The binder covers a surface of NADH dehydrogenase [ubiquinone] 1 alpha subcomplex assembly factor 3, from Thalassiosirales, where nonpolar side chains from strands and helices lie among polar and charged residues.

Target sequence: MSEIRRGTDLLEESLTHGPHRKIILESYAPSGFDIKGLAQVGNTPVEGDEIGQDKIVHMNGSIAVFPDMCFLWNVSTPEEVTLESLSVVKLYRPLVEYLFIGCDQPLPPRELNRIKKEFRMKDVVVEQMDIMNAMGTFNILNGEDRRVACVLVMEKNFEEEGKKV

The starting design is a 63-residue minibinder that meets this surface with two helices: MRERLIRIYANNLQIMLDIYEAQYRRMKRNGASPEELERYRREMAADLEESIEEMDEMLREAR

Structure prediction before any mutation:
């Protein structure tokens, strides 16, 4: 059964039309995440070839990841994952279909239920899973042009010289 | 606790502004009309104001 296209907001069309970079989550280690596809580091554009970026950027902490953008995210414990700290997801346009919360520790159940409920009101499905599964699921769905975001929680950030944090 | 919340809040606001700037530039590159760009600006400003009010409420309650 083919996908049924509903009428789209003109803003969504302008945001999704044409070529754009895709974030790929390459690897995960205690020191952070290696990613491809980042358009800029801080305010400095990342020089890249066409769509498939060859340069790997190391992000040395928790990250918030969207189809074409990735940000260091100042959440370092499961308890800091809240509806409020996830508010950045609601700003991204077009609104994602799925939000994956990659965290190897359980989130507080009451807050996770609150998050799921509020995002469901906007038709966003929220699922918690471990970090590796969140990375793999994001890569697959983003590669299929599905509208997905993920947040990956890394406890105890280790800062390295010369990196933006 | 309150200092940590402020750091999380500040980081969230910066991410929101970065998303807005990147998506505004993308819409421009994709040929969005001035009317589409202004609509996006208004919608994002409203969302930012709402987020700011929610975080201010949290900070007041964490006093």
């Amino acid at each position: 059964m083919s996908e049924i296209r509903r009428g789209t907001d003109l803003l969504e069309e302008s945001l999704t039309h044409g070529p754009h970079r895709k974030i790929i989550l390459e690897s995960y280690a205690p020191s952070g995440f290696d990613i491809k596809g980042l358009a800029q580091v801080g305010n400095t554009p990342v020089e890249g070839d066409e769509i498939g970026q060859d340069k790997i950027v190391h992000m040395n902490g928790s990250i918030a990841v969207f189809p074409d953008m990735c940000f260091l995210w100042n959440v370092s414990t499961p308890e800091e994952v809240t509806l409020e700290s996830l508010s950045v997801v609601k700003l991204y346009r077009p609104l994602v279909e799925y939000l994956f919360i990659g965290c190897d520790q359980p989130l507080p159940p009451r807050e996770l239920n609150r998050i799921k409920k509020e995002f469901r009101m906007k038709d966003v499905v929220v699922e918690q899973m471990d970090i590796m599964n969140a990375m793999g699921t994001f890569n697959i769905l983003n590669g299929e042009d599905r509208r997905v975001a993920c947040v990956l929680v890394m406890e105890k950030n280790f800062e390295e010289e010369g990196k933006k944090v | 606790m309150r200092e940590r919340l402020i750091r999380i809040y500040a980081n969230n606001l910066q991410i929101m502004l970065d998303i807005y700037e990147a998506q505004y530039r993308r819409m421009k590159r994709n040929g969005a009309s001035p009317e589409e760009l202004e609509r996006y600006r208004r919608e994002m400003a409203a969302d930012l104001e709402e987020s700011i009010e929610e975080m201010d409420e949290m900070l007041r309650e964490a006093r």

Every gain, loss or unchanged result below is a computational estimate, and the structures too are modelled rather than measured. Mutations are always in the binder, and each variant is compared with the baseline, the best design up to that point.

Variant 1 changes asparagine 11 to tyrosine, methionine 16 to leucine and alanine 32 to asparagine. Asn11 hydrogen-bonds to the target backbone at Leu72 and Asn74, Met16 lies against target Ser87, Val88 and Leu91, and Ala32, in the binder's loop, grazes target Ser14. Predicted affinity decreases sharply. Tyr11 keeps only the bond to Leu72, Leu16 loses Ser87, and Asn32 settles against Ser14. The lost backbone bond may matter, but the three effects cannot be separated here.

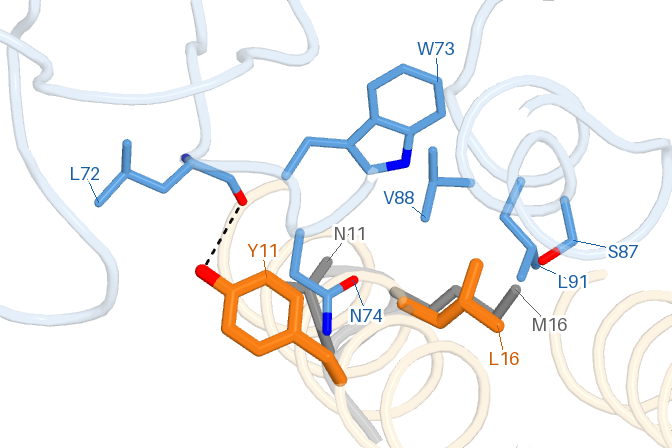
Asparagine 11 to tyrosine and methionine 16 to leucine near target Leu72, Asn74 and Val88, with old side chains gray, new ones orange and target residues blue. Each close-up shows one of several predicted models, with close polar atoms joined by dashes; the description keeps to bonds found in a majority of the models.

Variant 2 combines isoleucine 8 to leucine, aspartate 18 to glutamate, arginine 25 to tyrosine and serine 51 to asparagine. Ile8 touches target Glu80 and Asp18 target Phe71, while Arg25 and Ser51 only brush target Gln40 and Ser87, respectively. The calculation disfavors this set. Leu8 adds contact with target Asn74 and Val75, Glu18 stays on Phe71, Tyr25 has no lasting partner, and Asn51 hydrogen-bonds to Ser87. These contacts do not explain the decrease.

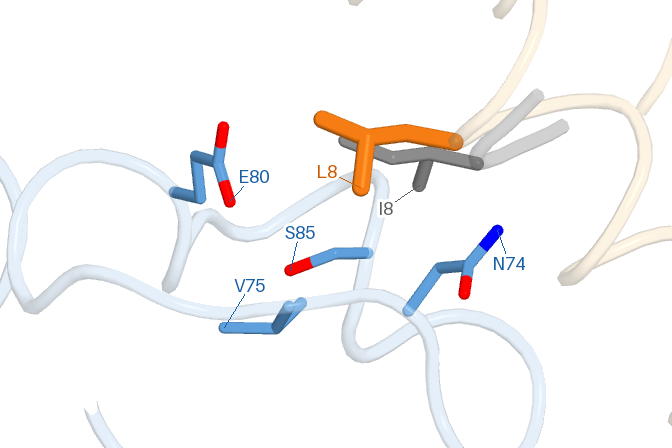
Isoleucine 8 to leucine, beside target Asn74, Val75 and Glu80.

Variant 3 takes asparagine 11 to phenylalanine, asparagine 12 to glutamine, isoleucine 15 to tryptophan and asparagine 30 to histidine. All three asparagines hydrogen-bond to the target backbone, and Ile15 nestles among target Phe71, Trp73 and Val88. The variant is predicted to bind much more weakly. No reliable bound arrangement emerges, so crowding by the large tryptophan is only one possibility.

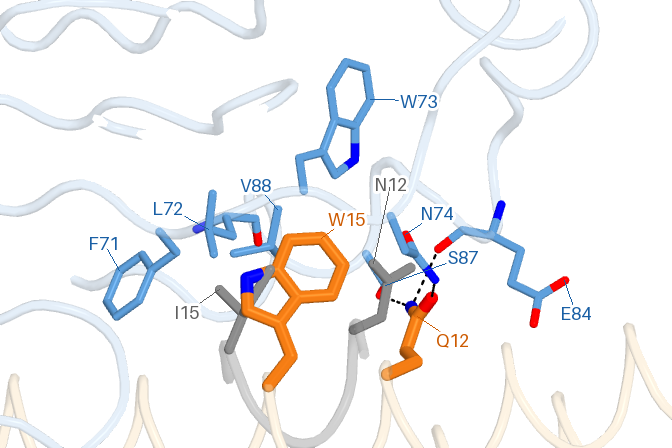
Isoleucine 15 to tryptophan and asparagine 12 to glutamine, with target Phe71, Trp73 and Val88.

Variant 4 carries arginine 4 to glutamate, isoleucine 19 to valine and aspartate 47 to methionine. Arg4 forms a salt bridge with target Glu80, as Asp47 does with target Arg93, and Ile19 meets target Phe66, Phe71 and Tyr92. There is a large decrease in predicted affinity. The binder shifts, both bridges disappear, Val19 loses Phe66 and Tyr92, and Met47 rests on target Lys90 and Leu91. Repulsion between the new Glu4 and target Glu80 plausibly contributes.

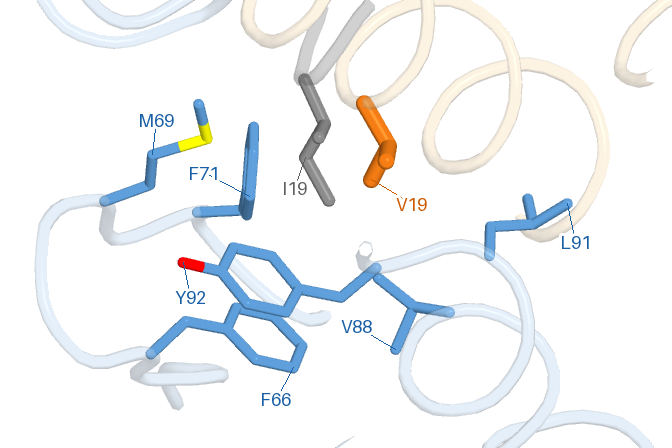
Isoleucine 19 to valine, among target Phe66, Phe71, Val88 and Leu91.

Variant 5 isolates isoleucine 19 to valine, in the middle of the first helix, facing those same target aromatics. It is predicted to bind more weakly. Valine still touches target Phe71 and Tyr92 but no longer Phe66, suggesting that a side chain one carbon shorter underfills this site.

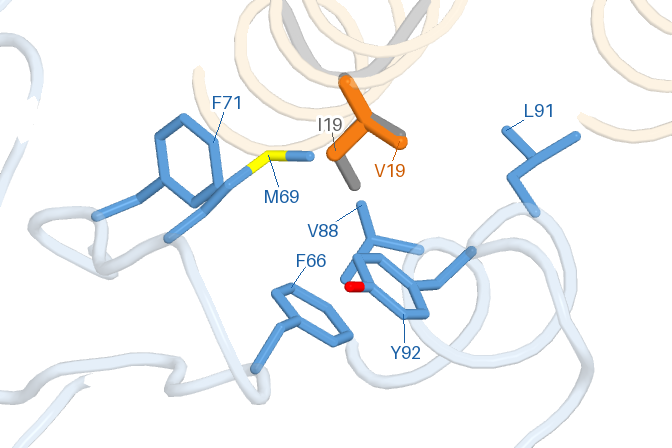
Isoleucine 19 to valine, with target Phe66, Phe71 and Tyr92.

Variant 6 changes methionine 27 to leucine, late in the first helix, against target Leu11, Ser14 and Leu15. Predicted affinity increases, and this becomes the baseline. Leucine has the same partners, so contacts alone give no explanation. Being less flexible than methionine, it may give up less freedom on binding.

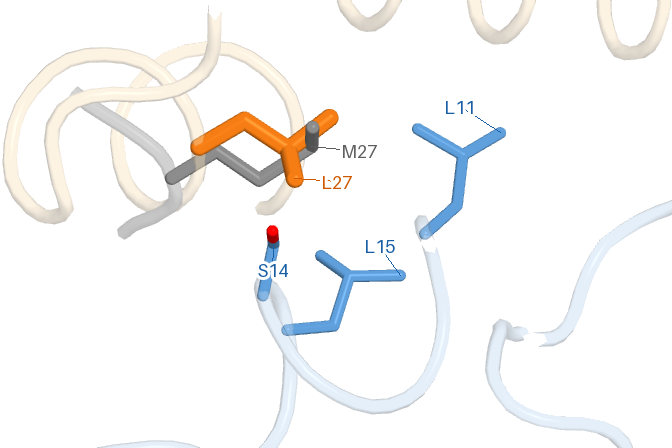
Methionine 27 to leucine, beside target Leu11, Ser14 and Leu15.

Variant 7 introduces asparagine 12 to aspartate, methionine 16 to arginine, asparagine 30 to histidine and aspartate 47 to glutamine. Asn12 and Met16 both touch target Val88, Asn30 bonds to the backbone of target Ser14, and Asp47 pairs with target Arg93. The combination is strongly disfavored by the calculation. Asp12 and Arg16 hydrogen-bond to target Ser87, but His30 lacks the backbone bond and Gln47 the salt bridge. Burying charges near nonpolar Val88 may also be costly, since they must shed water.

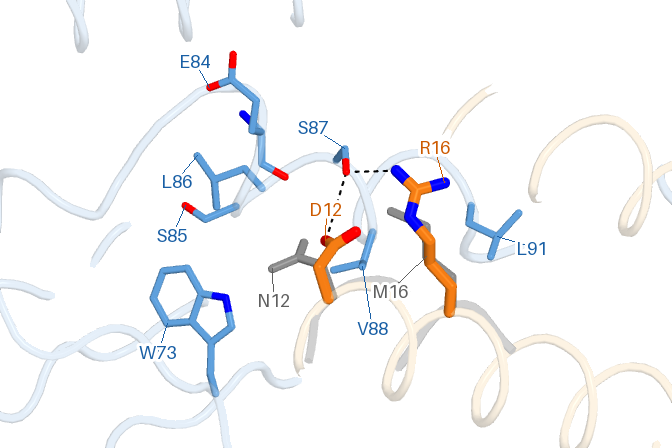
Asparagine 12 to aspartate and methionine 16 to arginine, near target Ser87, Val88 and Leu91.

Variant 8 is glutamine 23 to lysine. Gln23 touches target Leu15, Met69, Tyr92 and Arg93 and bonds to the Arg93 backbone. Predicted affinity decreases. Lysine retains that bond and adds one to Tyr92, but no longer nestles against Leu15 or Arg93. A neutral amide probably suits this partly nonpolar spot better than a charge.

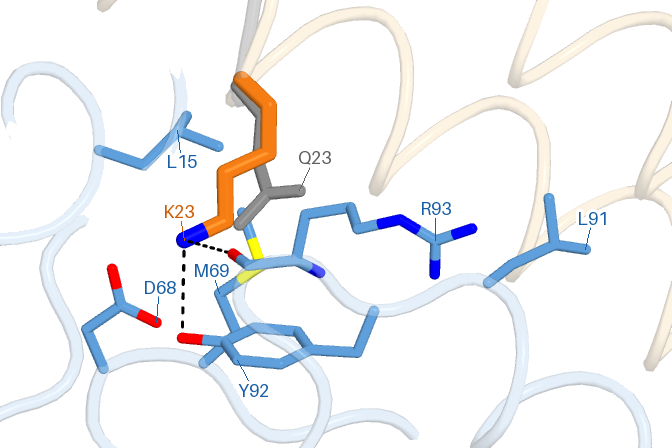
Glutamine 23 to lysine, among target Leu15, Met69, Tyr92 and Arg93.

Variant 9 brings together isoleucine 15 to serine, leucine 27 to phenylalanine, tyrosine 40 to asparagine and methionine 55 to glutamate. Ile15 sits against target Phe71, Trp73 and Val88, Leu27 and Tyr40 share target Leu11, and Met55 skims target Glu84 and Ser87. Binding is predicted to be far weaker. The binder cannot be placed with confidence; a small polar serine at a hydrophobic site is a reasonable but unproven suspect.

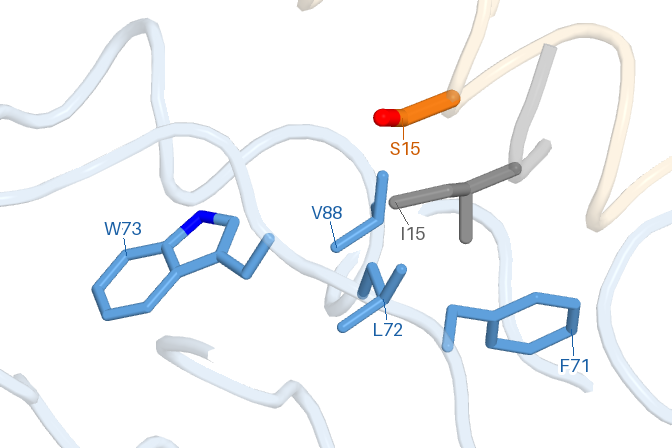
Isoleucine 15 to serine, with target Phe71, Trp73 and Val88.

Variant 10 makes asparagine 11 to tyrosine alone, replacing the amide that bonds to the backbone of target Leu72 and Asn74. Predicted affinity decreases steeply. The ring lies against target Leu72, Trp73 and Asn74 but makes neither bond, so added bulk apparently cannot replace well-placed polar contacts.

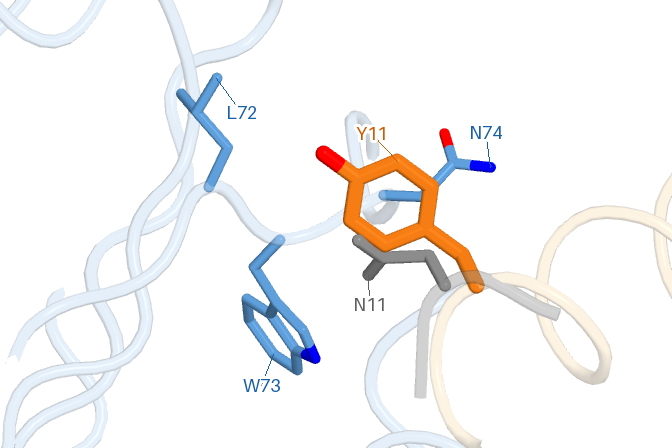
Asparagine 11 to tyrosine, beside target Leu72, Trp73 and Asn74.

Variant 11 alters the second helix: glutamate 53 to alanine, glutamate 54 to methionine and methionine 58 to arginine. Glu53 has no regular target partner, Glu54 pairs with target Lys90, and Met58 touches target Glu84. The calculation favors the variant, and all three mutations join the baseline. Ala53 stays off the interface, Met54 trades the salt bridge for contact with target Leu83 and Glu84, and Arg58 forms a bridge to Glu84. Together these may outweigh repulsion between Arg58 and nearby target Arg114.

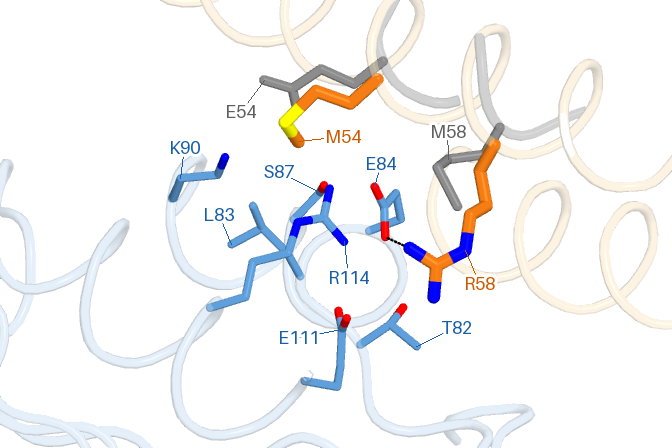
Methionine 58 to arginine and glutamate 54 to methionine, near target Leu83, Glu84, Lys90 and Arg114.

Variant 12 changes arginine 7 to glutamate, at a position just within reach of target Asn74. Predicted affinity is essentially unchanged. Glu7 is equally peripheral, which probably explains why reversing the charge matters so little.

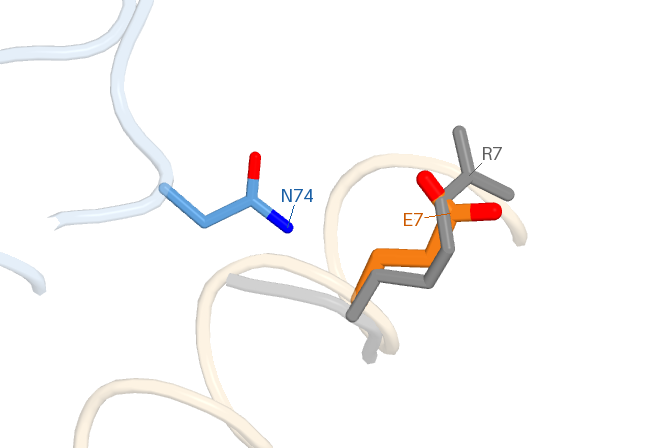
Arginine 7 to glutamate, near target Asn74.

Variant 13 is asparagine 11 to phenylalanine, again at the residue bonded to the backbone of target Leu72 and Asn74. It is predicted to bind more weakly. Phenylalanine touches target Leu72, Trp73 and Asn74 but cannot supply those bonds, which supports a role for the amide. The contacts do not show why tyrosine's penalty, on an earlier baseline, is larger.

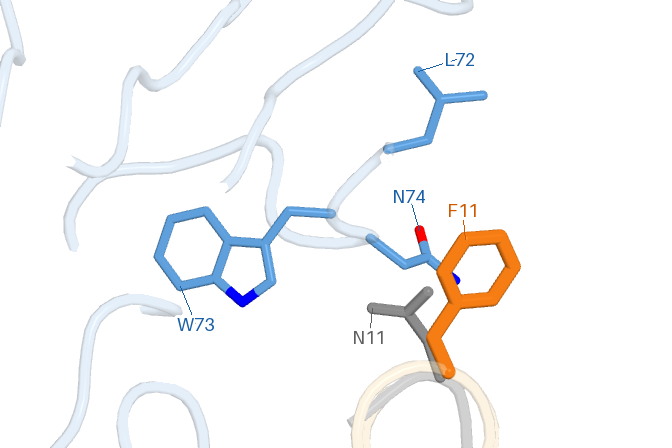
Asparagine 11 to phenylalanine, with target Leu72, Trp73 and Asn74.

Variant 14 combines arginine 4 to asparagine, methionine 54 to alanine and arginine 58 to tyrosine. Arg4 bonds to target Asn74, Ser76 and Glu80, Met54 covers target Leu83 and Glu84, and Arg58 pairs with Glu84. The calculation disfavors it. Asn4 hardly reaches Glu80, and Ala54 and Tyr58 make no persistent target contact, so the cost may be shared among all three.

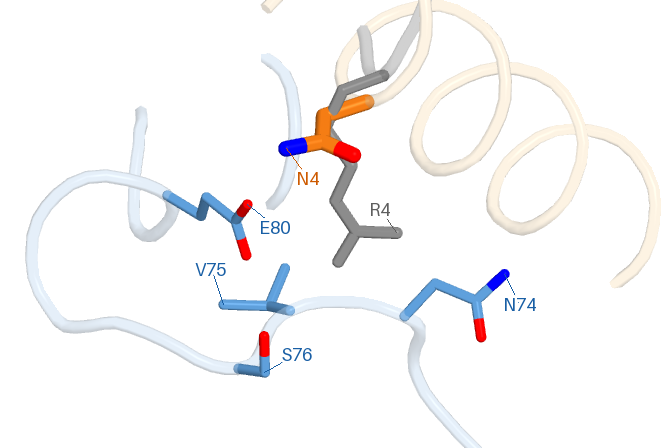
Arginine 4 to asparagine, beside target Asn74, Ser76 and Glu80.

Variant 15 takes asparagine 12 to isoleucine. Asn12 touches target Ser85 and Val88 and bonds to the Ser85 backbone. Predicted affinity stays about level, and the baseline is kept. Isoleucine touches both neighbors without the bond, so nonpolar contact may compensate for its loss.

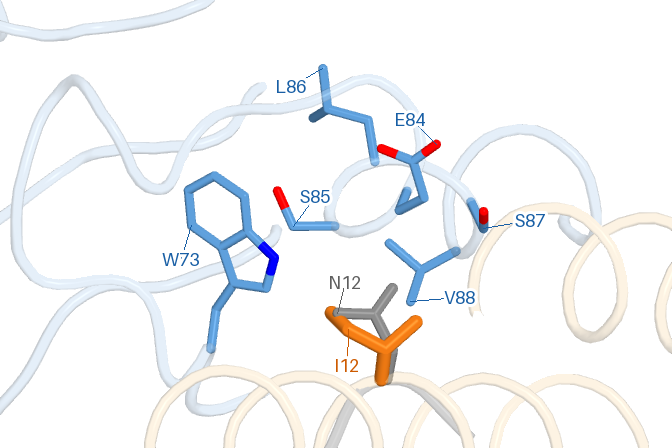
Asparagine 12 to isoleucine, with target Ser85 and Val88.

Variant 16 joins arginine 7 to glutamate and asparagine 12 to isoleucine with alanine 22 to isoleucine and aspartate 47 to valine. Arg7 grazes target Asn74, Asn12 meets target Ser85 and Val88, Ala22 touches target Met69, and Asp47 pairs with target Arg93. It is predicted to bind more tightly, and all four mutations are kept. Glu7 and Ile12 sit as they do singly, Ile22 puts a larger side chain on Met69, and Val47 lies against target Lys90 and Leu91. Since the first two are neutral alone, extra hydrophobic contact at 22 or 47 is a plausible cause, though neither is isolated.

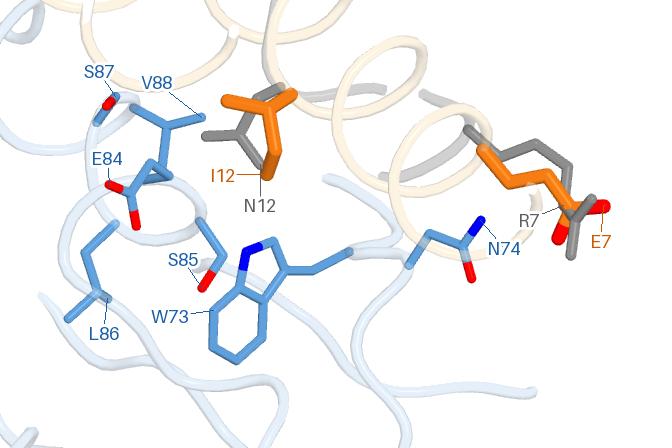
Asparagine 12 to isoleucine and arginine 7 to glutamate, near target Asn74, Ser85 and Val88.

Variant 16, which inherits the mutations of variants 6 and 11, is the best design overall. Its interface is confidently modelled, and it is predicted to bind much more tightly than the start.

Final sequence: MRERLIEIYANILQIMLDIYEIQYRRLKRNGASPEELERYRREMAAVLEESIAMMDERLREAR

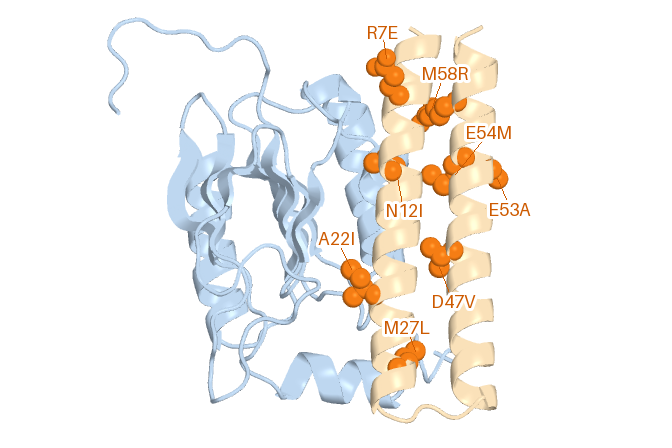
The final complex, with the target pale blue, the binder pale orange and side chains that differ from the start as orange spheres.

For this target, the predictions favor a hydrophobic stripe along the binder's first helix: Ile15, Met16 and Ile19 over target Phe66, Phe71, Trp73, Val88 and Leu91, with Leu27 against target Leu11. Isoleucine is accommodated at binder positions 12 and 22, as are Val47 and Met54 on the second helix. Around this core, the calculations prefer neutral amides at 11 and 23 that bond to the target backbone, and the favored designs have arginines at 4 and 58 facing target Glu80 and Glu84. Position 7 accepts either charge.

Single mutations argue against an aromatic ring at 11, the shorter valine at 19 and lysine at 23. Less certainly, because the evidence comes from combined mutations, the predictions also discourage serine or tryptophan at 15, charges at 12 and 16, and an acidic residue at 4.